The target is a thioredoxin-like fold domain-containing protein from Candidatus Acidulodesulfobacterales.

Target sequence: MNSNSEDSGAHRDGNDNIGDAADITKENKKAIKHEVILLVSKWCEECVPADRVWKTLFDERKDFTYRLIDVSEPEGRRISISLYIRSVPSTIIDGKLSYVGIPTKEDANELLS

Starting minibinder sequence: QRLIFDLIFENMSREEKIEPLREWFELFQEEEDDVEFTEEDADDVLEEGEDDDFDLLEWFERRLAQ

Predicted structure:
């Protein structure tokens, strides 16, 4: 496919193979590698920026599932009790408490490597 | 980060906290435990909960060890 050559004017960045269609198409064959849960609470101001970091990464990587779970709901209670989690926001990856607080995007990427 | 005990019970009166505390304790118990969470237990948790570093789950562990 000769998609790029046009490069020129008209601001058509979309035709420079951004997001390489082959990589996107191969997503159908990629296994999901991780499950990420962010444990949050209704009154938690710090949970907003933590969610923003994980959502940004989720839009970019597509190799993990991402859920927000409120600690006051039954599932959140079970998670906090079973993993002995005492504060929010907390990040659980593949069933293990992996980070407490607000990660940077770089930290979040490293947690998934 | 914020402590879960502080966040869950923010904006609740003392009386409003009792049933959620009982529910958390019941969920914390294993099948082999059969310990009732009494009103005295709730009073104790709420009094100790005034400390900055109160740990609810650690309190539950101590209570079940009695």
């Amino acid at each position: 496919m000769n998609s790029n050559s046009e490069d020129s004017g008209a601001h058509r960045d979309g035709n420079d193979n951004i997001g390489d269609a082959a990589d996107i198409t191969k997503e159908n064959k990629k296994a999901i590698k991780h499950e990420v849960i962010l444990l949050v609470s209704k009154w938690c101001e710090e949970c907003v920026p933590a969610d923003r970091v994980w959502k940004t990464l989720f839009d970019e990587r597509k190799d993990f599932t991402y859920r927000l779970i409120d600690v006051s709901e039954p599932e959140g209670r079970r998670i906090s009790i079973s993993l002995y989690i005492r504060s929010v926001p907390s990040t659980i990856i593949d069933g293990k408490l992996s980070y407490v607080g607000i990660p940077t995007k770089e930290d979040a990427n490293e947690l998934l490597s | 980060q914020r402590l879960i005990f502080d966040l869950i019970f923010e904006n609740m009166s003392r009386e409003e906290k009792i049933e959620p505390l009982r529910e958390w304790f019941e969920l914390f118990q294993e099948e082999e435990d059969d310990v009732e969470f009494t009103e005295e237990d709730a009073d104790d948790v709420l009094e100790e909960g005034e400390d900055d570093d109160f740990d609810l789950l650690e309190w539950f562990e101590r209570r079940l060890a009695q």

Every structure and binding outcome described here is a computed prediction, and none comes from measurement.

## Variant 1: positions 4 and 27

The binder receives phenylalanine in place of Ile4, in helix 1, and asparagine in place of Leu27, in helix 2. Neither original residue has known contacts, because the starting design, the first running best, cannot be placed reliably on the target. The variant is predicted to bind less avidly than the running best. Its placement is equally uncertain, and both substitutions are dropped.

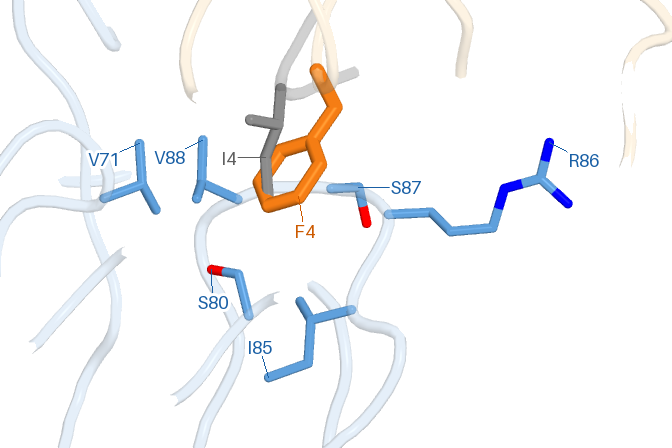
Phenylalanine in place of binder Ile4 near target Val71 and Ile85 to Val88, with the old side chain gray, the new one orange and target residues blue. Only one of the repeated predictions is pictured each time, with dashes for its possible hydrogen bonds; the discussion ignores those that don't recur across predictions.

## Variant 2: positions 2 and 23

Lysine stands in place of the binder's Arg2, in the opening loop, and leucine in place of Glu23, in helix 2. The predicted bond with the target is weaker than in the running best. The pair keeps a positive charge and removes a negative one, but no dependable pose links this to the result.

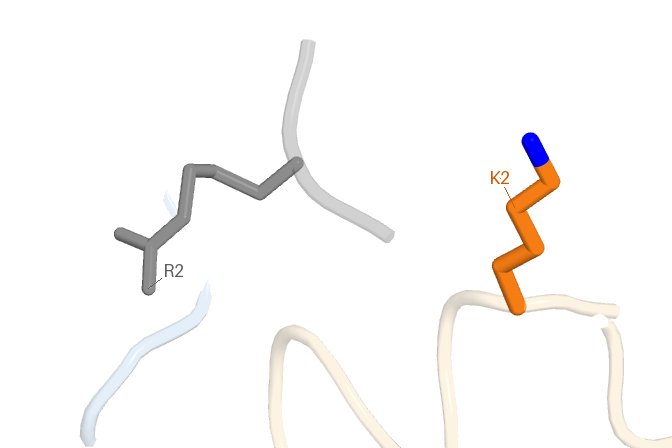
Lysine in place of binder Arg2, with no target residue close enough to draw.

## Variant 3: positions 1 and 27

With arginine in place of the binder's terminal Gln1 and asparagine in place of Leu27, the design appears in prediction to underperform the running best. No interface is resolved. Both variants containing Asn27 fare worse, though neither tests it alone.

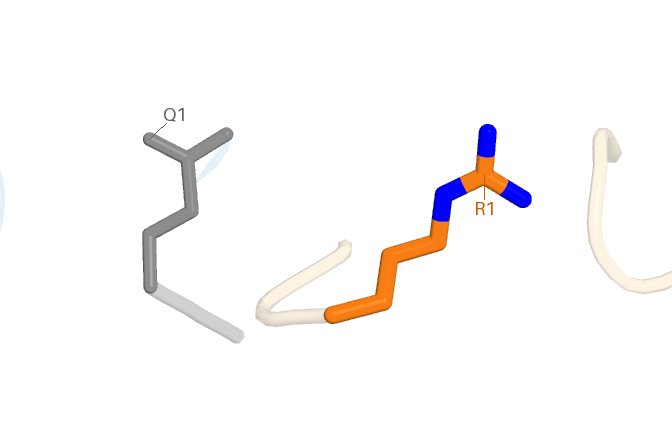
Arginine in place of binder Gln1, with no target residue close enough to draw.

## Variant 4: positions 23 and 27

Given alanine in place of Glu23 and glutamine in place of Leu27, both in the binder's helix 2, the model expects diminished binding. The helix loses an acid and trades a hydrophobic side chain for an amide, but its position on the target stays unsettled.

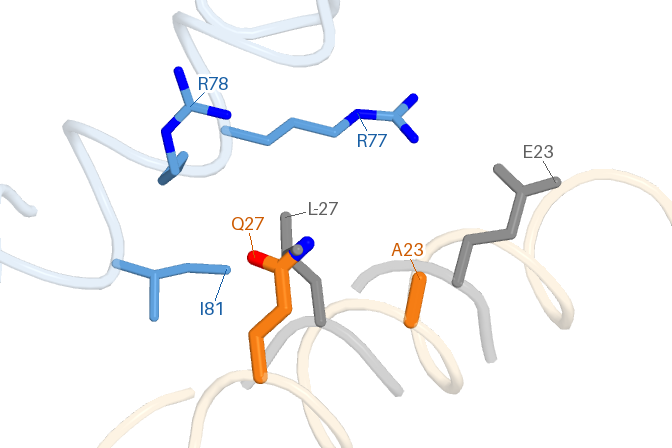
Alanine in place of binder Glu23 and glutamine in place of Leu27, near target Arg77, Arg78 and Ile81.

## Variant 5: position 24

With glutamate in place of Trp24, in helix 2, the binder probably binds less strongly, according to the prediction. There are no trustworthy contacts to compare. Losing a large aromatic ring could cost packing within the binder or against the target, and tryptophan stays.

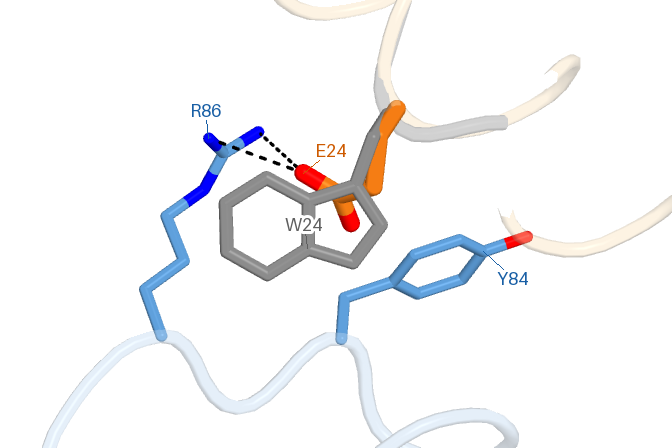
Glutamate in place of binder Trp24, near target Tyr84 and Arg86.

## Variant 6: positions 1 and 55

Asparagine in place of Gln1 accompanies leucine in place of Asp55, both in loops of the binder. The computed verdict is detrimental. One substitution shortens an amide and the other removes a charge, but without a settled pose the loss is unexplained.

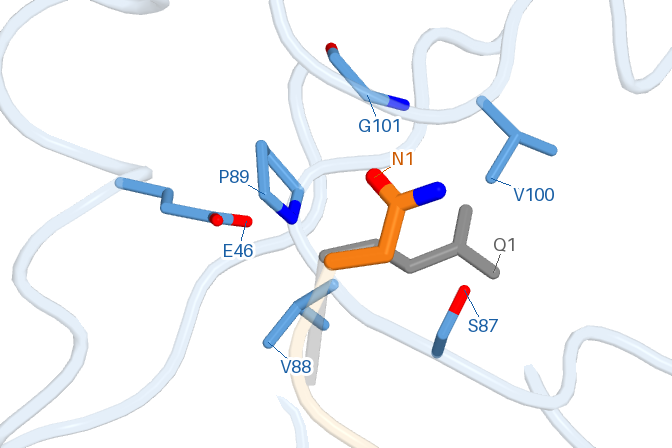
Asparagine in place of binder Gln1, near target Glu46, Ser87, Val100 and Gly101.

## Variant 7: positions 3 and 28

The binder carries arginine in place of Leu3, in the opening loop, and tryptophan in place of Phe28, in helix 2. It is expected to bind less avidly than the running best. The complex remains ill defined, and the effects of added charge and added bulk cannot be separated.

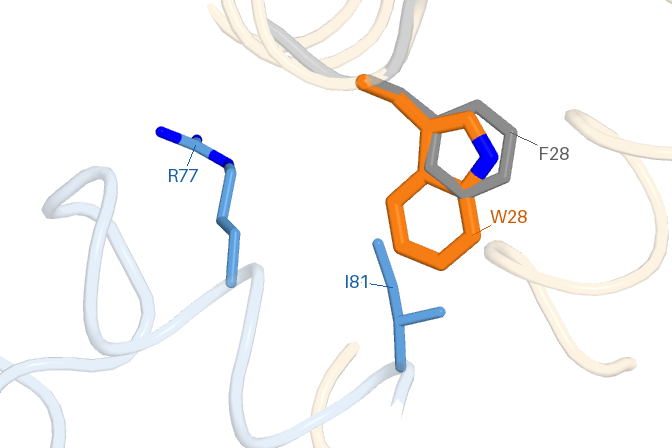
Tryptophan in place of binder Phe28, near target Arg77 and Ile81.

## Variant 8: positions 3 and 57

Histidine stands in place of the binder's Leu3 and threonine in place of Leu57, in helix 4. The modelled bond with the target is weaker than in the running best. Two hydrophobic side chains become more polar without yielding a credible pose, and the starting design is retained.

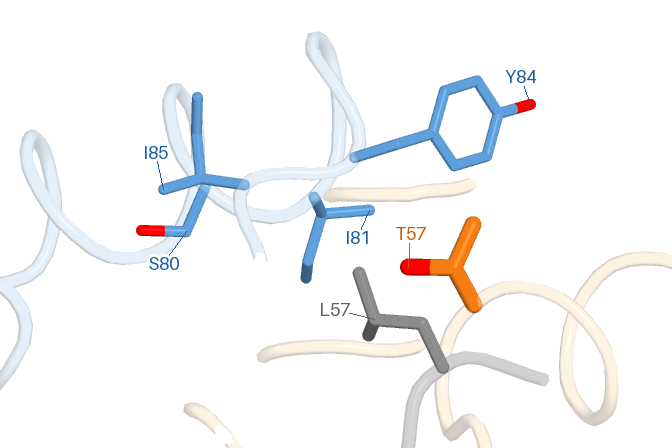
Threonine in place of binder Leu57, near target Ser80, Ile81, Tyr84 and Ile85.

## Variant 9: position 27

Aspartate in place of the binder's Leu27 is the only substitution, at a site with no assignable contacts so far. The design appears in prediction to outbind the running best and takes over that role.

A defined interface emerges, in which Asp27 lies against the target's helical Arg77 and forms a salt bridge with it. Charge pairing probably helps to fix helix 2 in position, something the neutral amides tried here cannot provide.

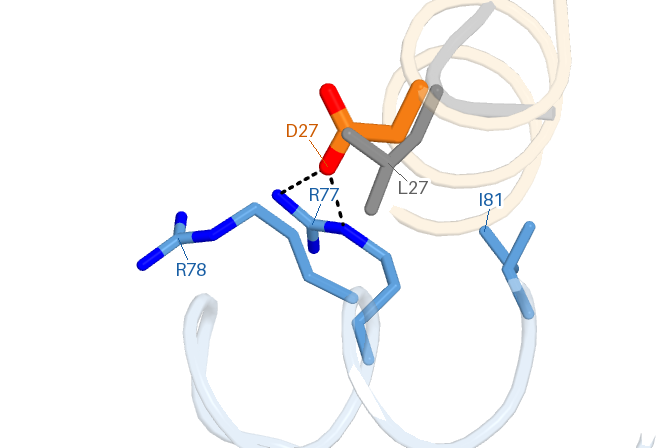
Aspartate in place of binder Leu27, near target Arg77, Arg78 and Ile81.

## Variant 10: positions 23 and 28

The binder has aspartate in place of Glu23, which also forms a salt bridge with the target's Arg77, and glutamine in place of Phe28, which rests on the target's Ile81. The model expects greatly diminished binding, and the defined pose disappears. The shorter acid may reach the arginine poorly, or glutamine may be a poor partner for isoleucine. Neither substitution is kept.

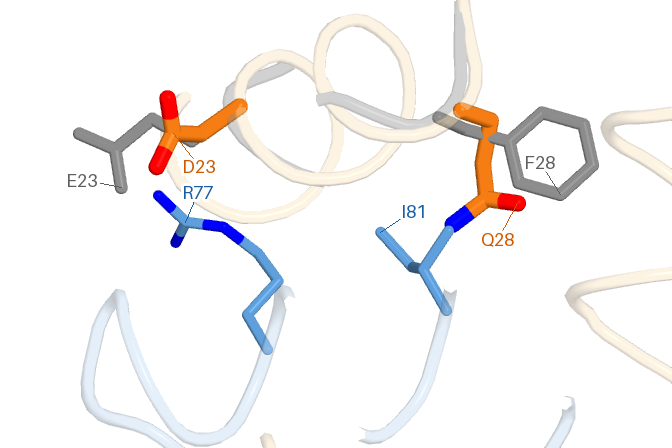
Aspartate in place of binder Glu23 and glutamine in place of Phe28, laid onto the earlier pose near target Arg77 and Ile81.

## Variant 11: position 11

Arginine stands in place of the binder's Asn11, a helix 1 residue lying against the target's Trp43. In prediction, the variant probably binds as strongly as the running best. Arg11 touches the same ring, suggesting some tolerance of size and charge here. The binder's Phe28 gains contact with the target's Tyr84, while its Glu10 and Asp27 lose packing against the target's Trp43 and Arg77, respectively. Asn11 is retained.

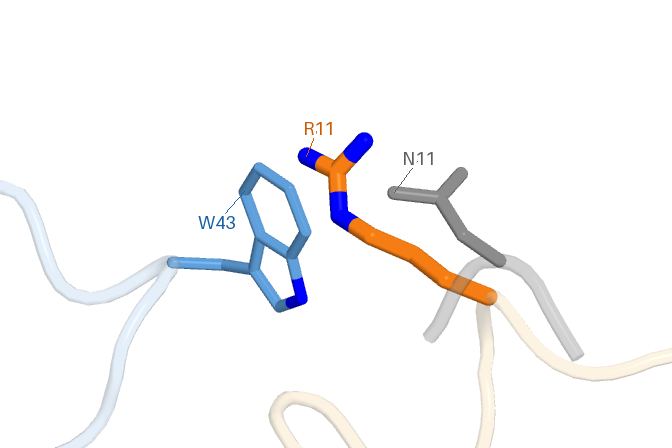
Arginine in place of binder Asn11, near target Trp43.

## Variant 12: position 27

The binder receives glutamine in place of Asp27, a salt-bridge partner of the target's Arg77. The computed verdict is strongly detrimental, and the binder can no longer be placed reliably. Glutamine can form hydrogen bonds but is longer and uncharged. This single substitution supports the inference that the negative charge matters, and Asp27 stays.

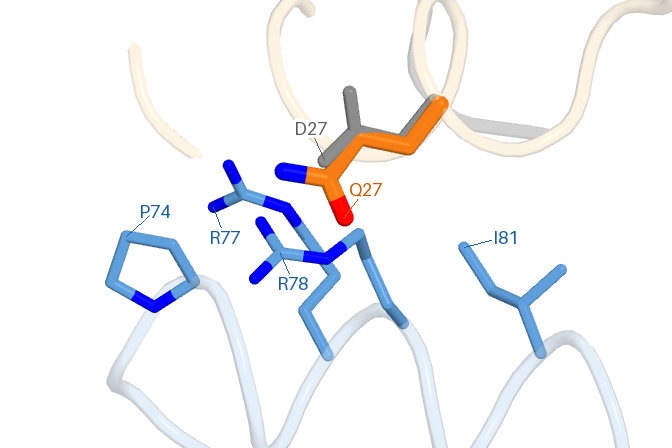
Glutamine in place of binder Asp27, laid onto the earlier pose near target Arg77, Arg78 and Ile81.

## Variant 13: positions 4 and 23

Valine in place of the binder's Ile4 accompanies lysine in place of Glu23. Ile4 nestles against the target's Val71 and the loop from Ile85 to Val88, with a main-chain hydrogen bond to Arg86, while Glu23 pairs with the target's Arg77. The variant is predicted to bind far less avidly than the running best, and it has no settled pose. Valine may underfill the site, and lysine may repel the arginine. Either could account for the decline.

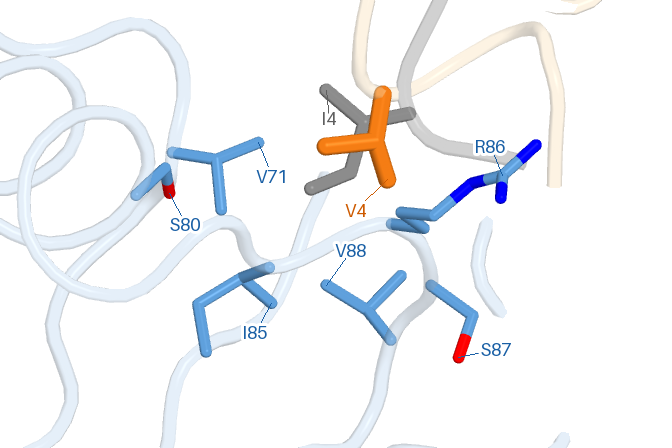
Valine in place of binder Ile4, near target Val71 and Ile85 to Val88.

## Variant 14: position 28

The sole substitution is tryptophan in place of the binder's Phe28, which contacts the target's Ile81. The predicted bond with the target is much weaker than in the running best, and the pose becomes uncertain. Since both residues are aromatic, size or shape is the likely cause. Phenylalanine is kept.

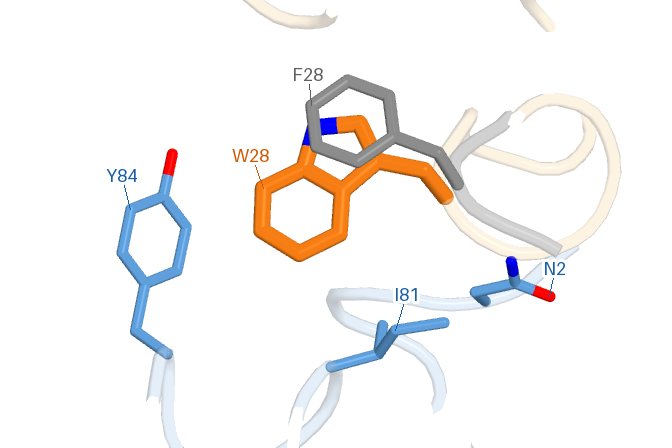
Tryptophan in place of binder Phe28, near target Ile81 and Tyr84.

## Variant 15: positions 1 and 57

The binder has proline in place of Gln1 and tyrosine in place of Leu57. Gln1 touches and hydrogen-bonds to the target's Ser87, and its backbone bonds to the target's Glu46. Leu57 sits against the target's Ile81 and Tyr84. The design appears in prediction to outbind the running best by a wide margin, and both substitutions are carried forward.

Pro1 trades the polar contacts for packing against the target's Val100 and Gly101. Tyr57 keeps leucine's partners, reaches the target's Arg86, and hydrogen-bonds to the backbone of its Ser80 and Ile85. Tyrosine plausibly suits this site because its ring covers nonpolar surface while its hydroxyl meets exposed main chain, although the gain cannot be divided between the substitutions. Elsewhere, binder Leu3 and Phe28 gain packing against target Arg86 and Tyr84, while binder Glu10 and Glu61 lose it against target Trp43 and Tyr84, respectively.

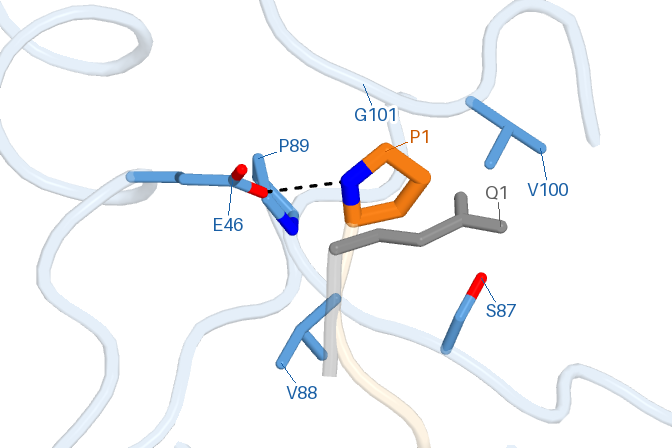
Proline in place of binder Gln1, near target Glu46, Ser87, Val100 and Gly101.

## Variant 16: position 3

Given glutamate in place of the binder's Leu3, which leans on the target's Arg86, the model expects essentially unaltered binding. Glu3 only grazes the target's Arg86 and Ser87 and forms no salt bridge, so a nearby opposite charge seems insufficient by itself. The binder's Glu10 regains the target's Trp43, while its Asp55 loses packing against Arg86. The running best is unchanged.

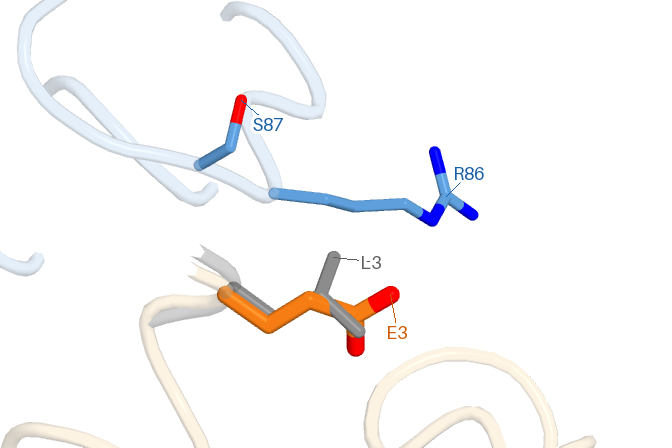
Glutamate in place of binder Leu3, near target Arg86 and Ser87.

## Variant 17: positions 27 and 57

Tyrosine stands in place of the binder's Asp27, which pairs with the target's Arg77, and methionine in place of Tyr57, which bonds to the target's backbone. In prediction, the variant probably binds far less strongly.

Tyr27 spreads over the target's Arg77, Arg78 and Ile81 but forms no salt bridge. Met57 preserves the packing at its site but loses the hydrogen bonds. The binder's Met12, Pro20 and Glu23 gain contacts, while Leu7, Ile8 and Trp24 each lose one. Packing apparently fails to compensate for the polar interactions, though neither substitution can be blamed alone. Both are discarded.

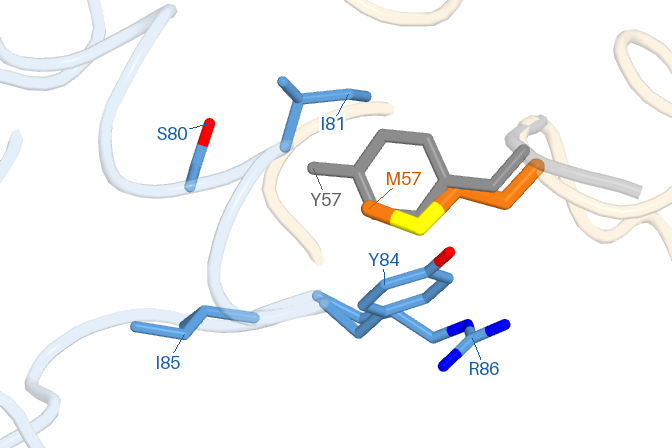
Methionine in place of binder Tyr57, near target Ser80, Ile81, Tyr84, Ile85 and Arg86.

## Variant 18: position 40

The binder carries aspartate in place of Glu40, a helix 3 residue with no consistent target contact. The computed verdict is inconsequential, as seems reasonable for a charge-preserving substitution off the interface. Asp40 likewise has no steady partner. Binder Glu10 gains contact with target Trp43, binder Leu3 loses it with target Arg86, and Glu40 remains.

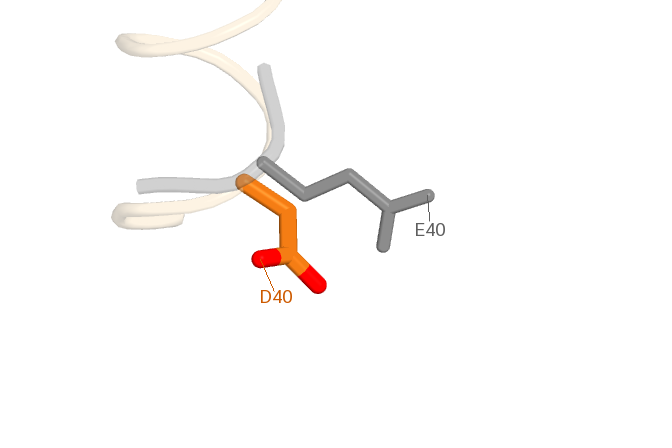
Aspartate in place of binder Glu40, with no target residue close enough to draw.

## Variant 19: positions 3 and 20

Proline in place of the binder's Leu3, which touches the target's Arg86, accompanies phenylalanine in place of Pro20, a helix 2 residue without a steady partner. The variant is predicted to bind more avidly than the running best, and both substitutions are kept.

Pro3 only brushes the target's Arg86 and Ser87, and Phe20 its Ser72, so their own contacts explain little. The effect may be indirect, since moving prolines alters backbone constraints. Binder Met12 and Glu23 gain packing against target Trp43 and Arg77, respectively, while binder Ile8 leaves target Val71.

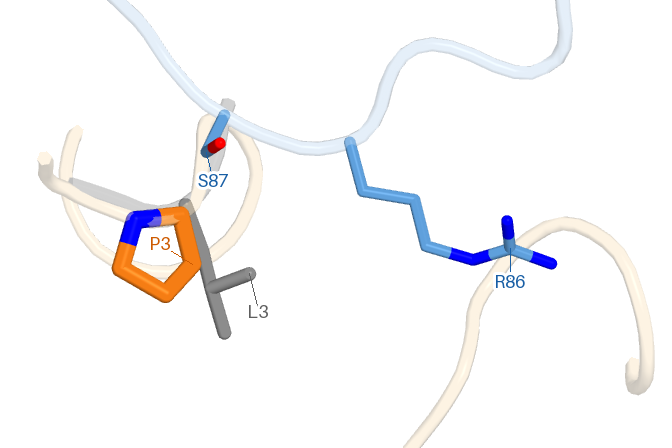
Proline in place of binder Leu3, near target Arg86 and Ser87.

## What the predictions favor

The best design overall carries Pro1, Pro3, Phe20, Asp27 and Tyr57. It has a confidently modelled interface and is predicted to bind far better than the starting design.

Final sequence: PRPIFDLIFENMSREEKIEFLREWFEDFQEEEDDVEFTEEDADDVLEEGEDDDFDLYEWFERRLAQ

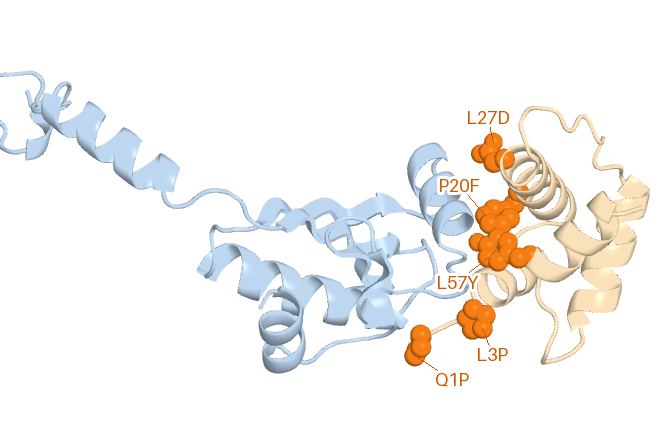
The final complex, with the target pale blue, the binder pale orange and side chains that differ from the start as orange spheres.

The predictions favor acids at binder positions 23 and 27, facing the target's Arg77, with the clearest evidence for Asp27. Beside them, the binder's aromatic Trp24 covers the target's Arg77, Ser80 and Ile81, and Phe28 meets Ile81 and Tyr84. Binder position 57 appears to suit tyrosine, which both packs and bonds to the target's backbone, although it is never tested alone. The binder's Asp55 adds a salt bridge to the target's Arg86, and Glu61 a hydrogen bond to Tyr84.

At the binder's amino terminus, the favored arrangement sets Pro1 against the target's Val100 and Gly101 and hydrophobic Ile4 against Val71 and the Arg86 to Val88 loop. Binder Arg2 and Ile4 make main-chain hydrogen bonds to target Val88 and Arg86, respectively. The binder's Leu7, Asn11 and Met12 gather around the target's Trp43, and Leu7 also reaches Cys44.

Binder positions 3, 11 and 40 tolerate some variation. The predictions most clearly disfavor a neutral amide in place of Asp27, a larger ring in place of Phe28 and an acid in place of Trp24.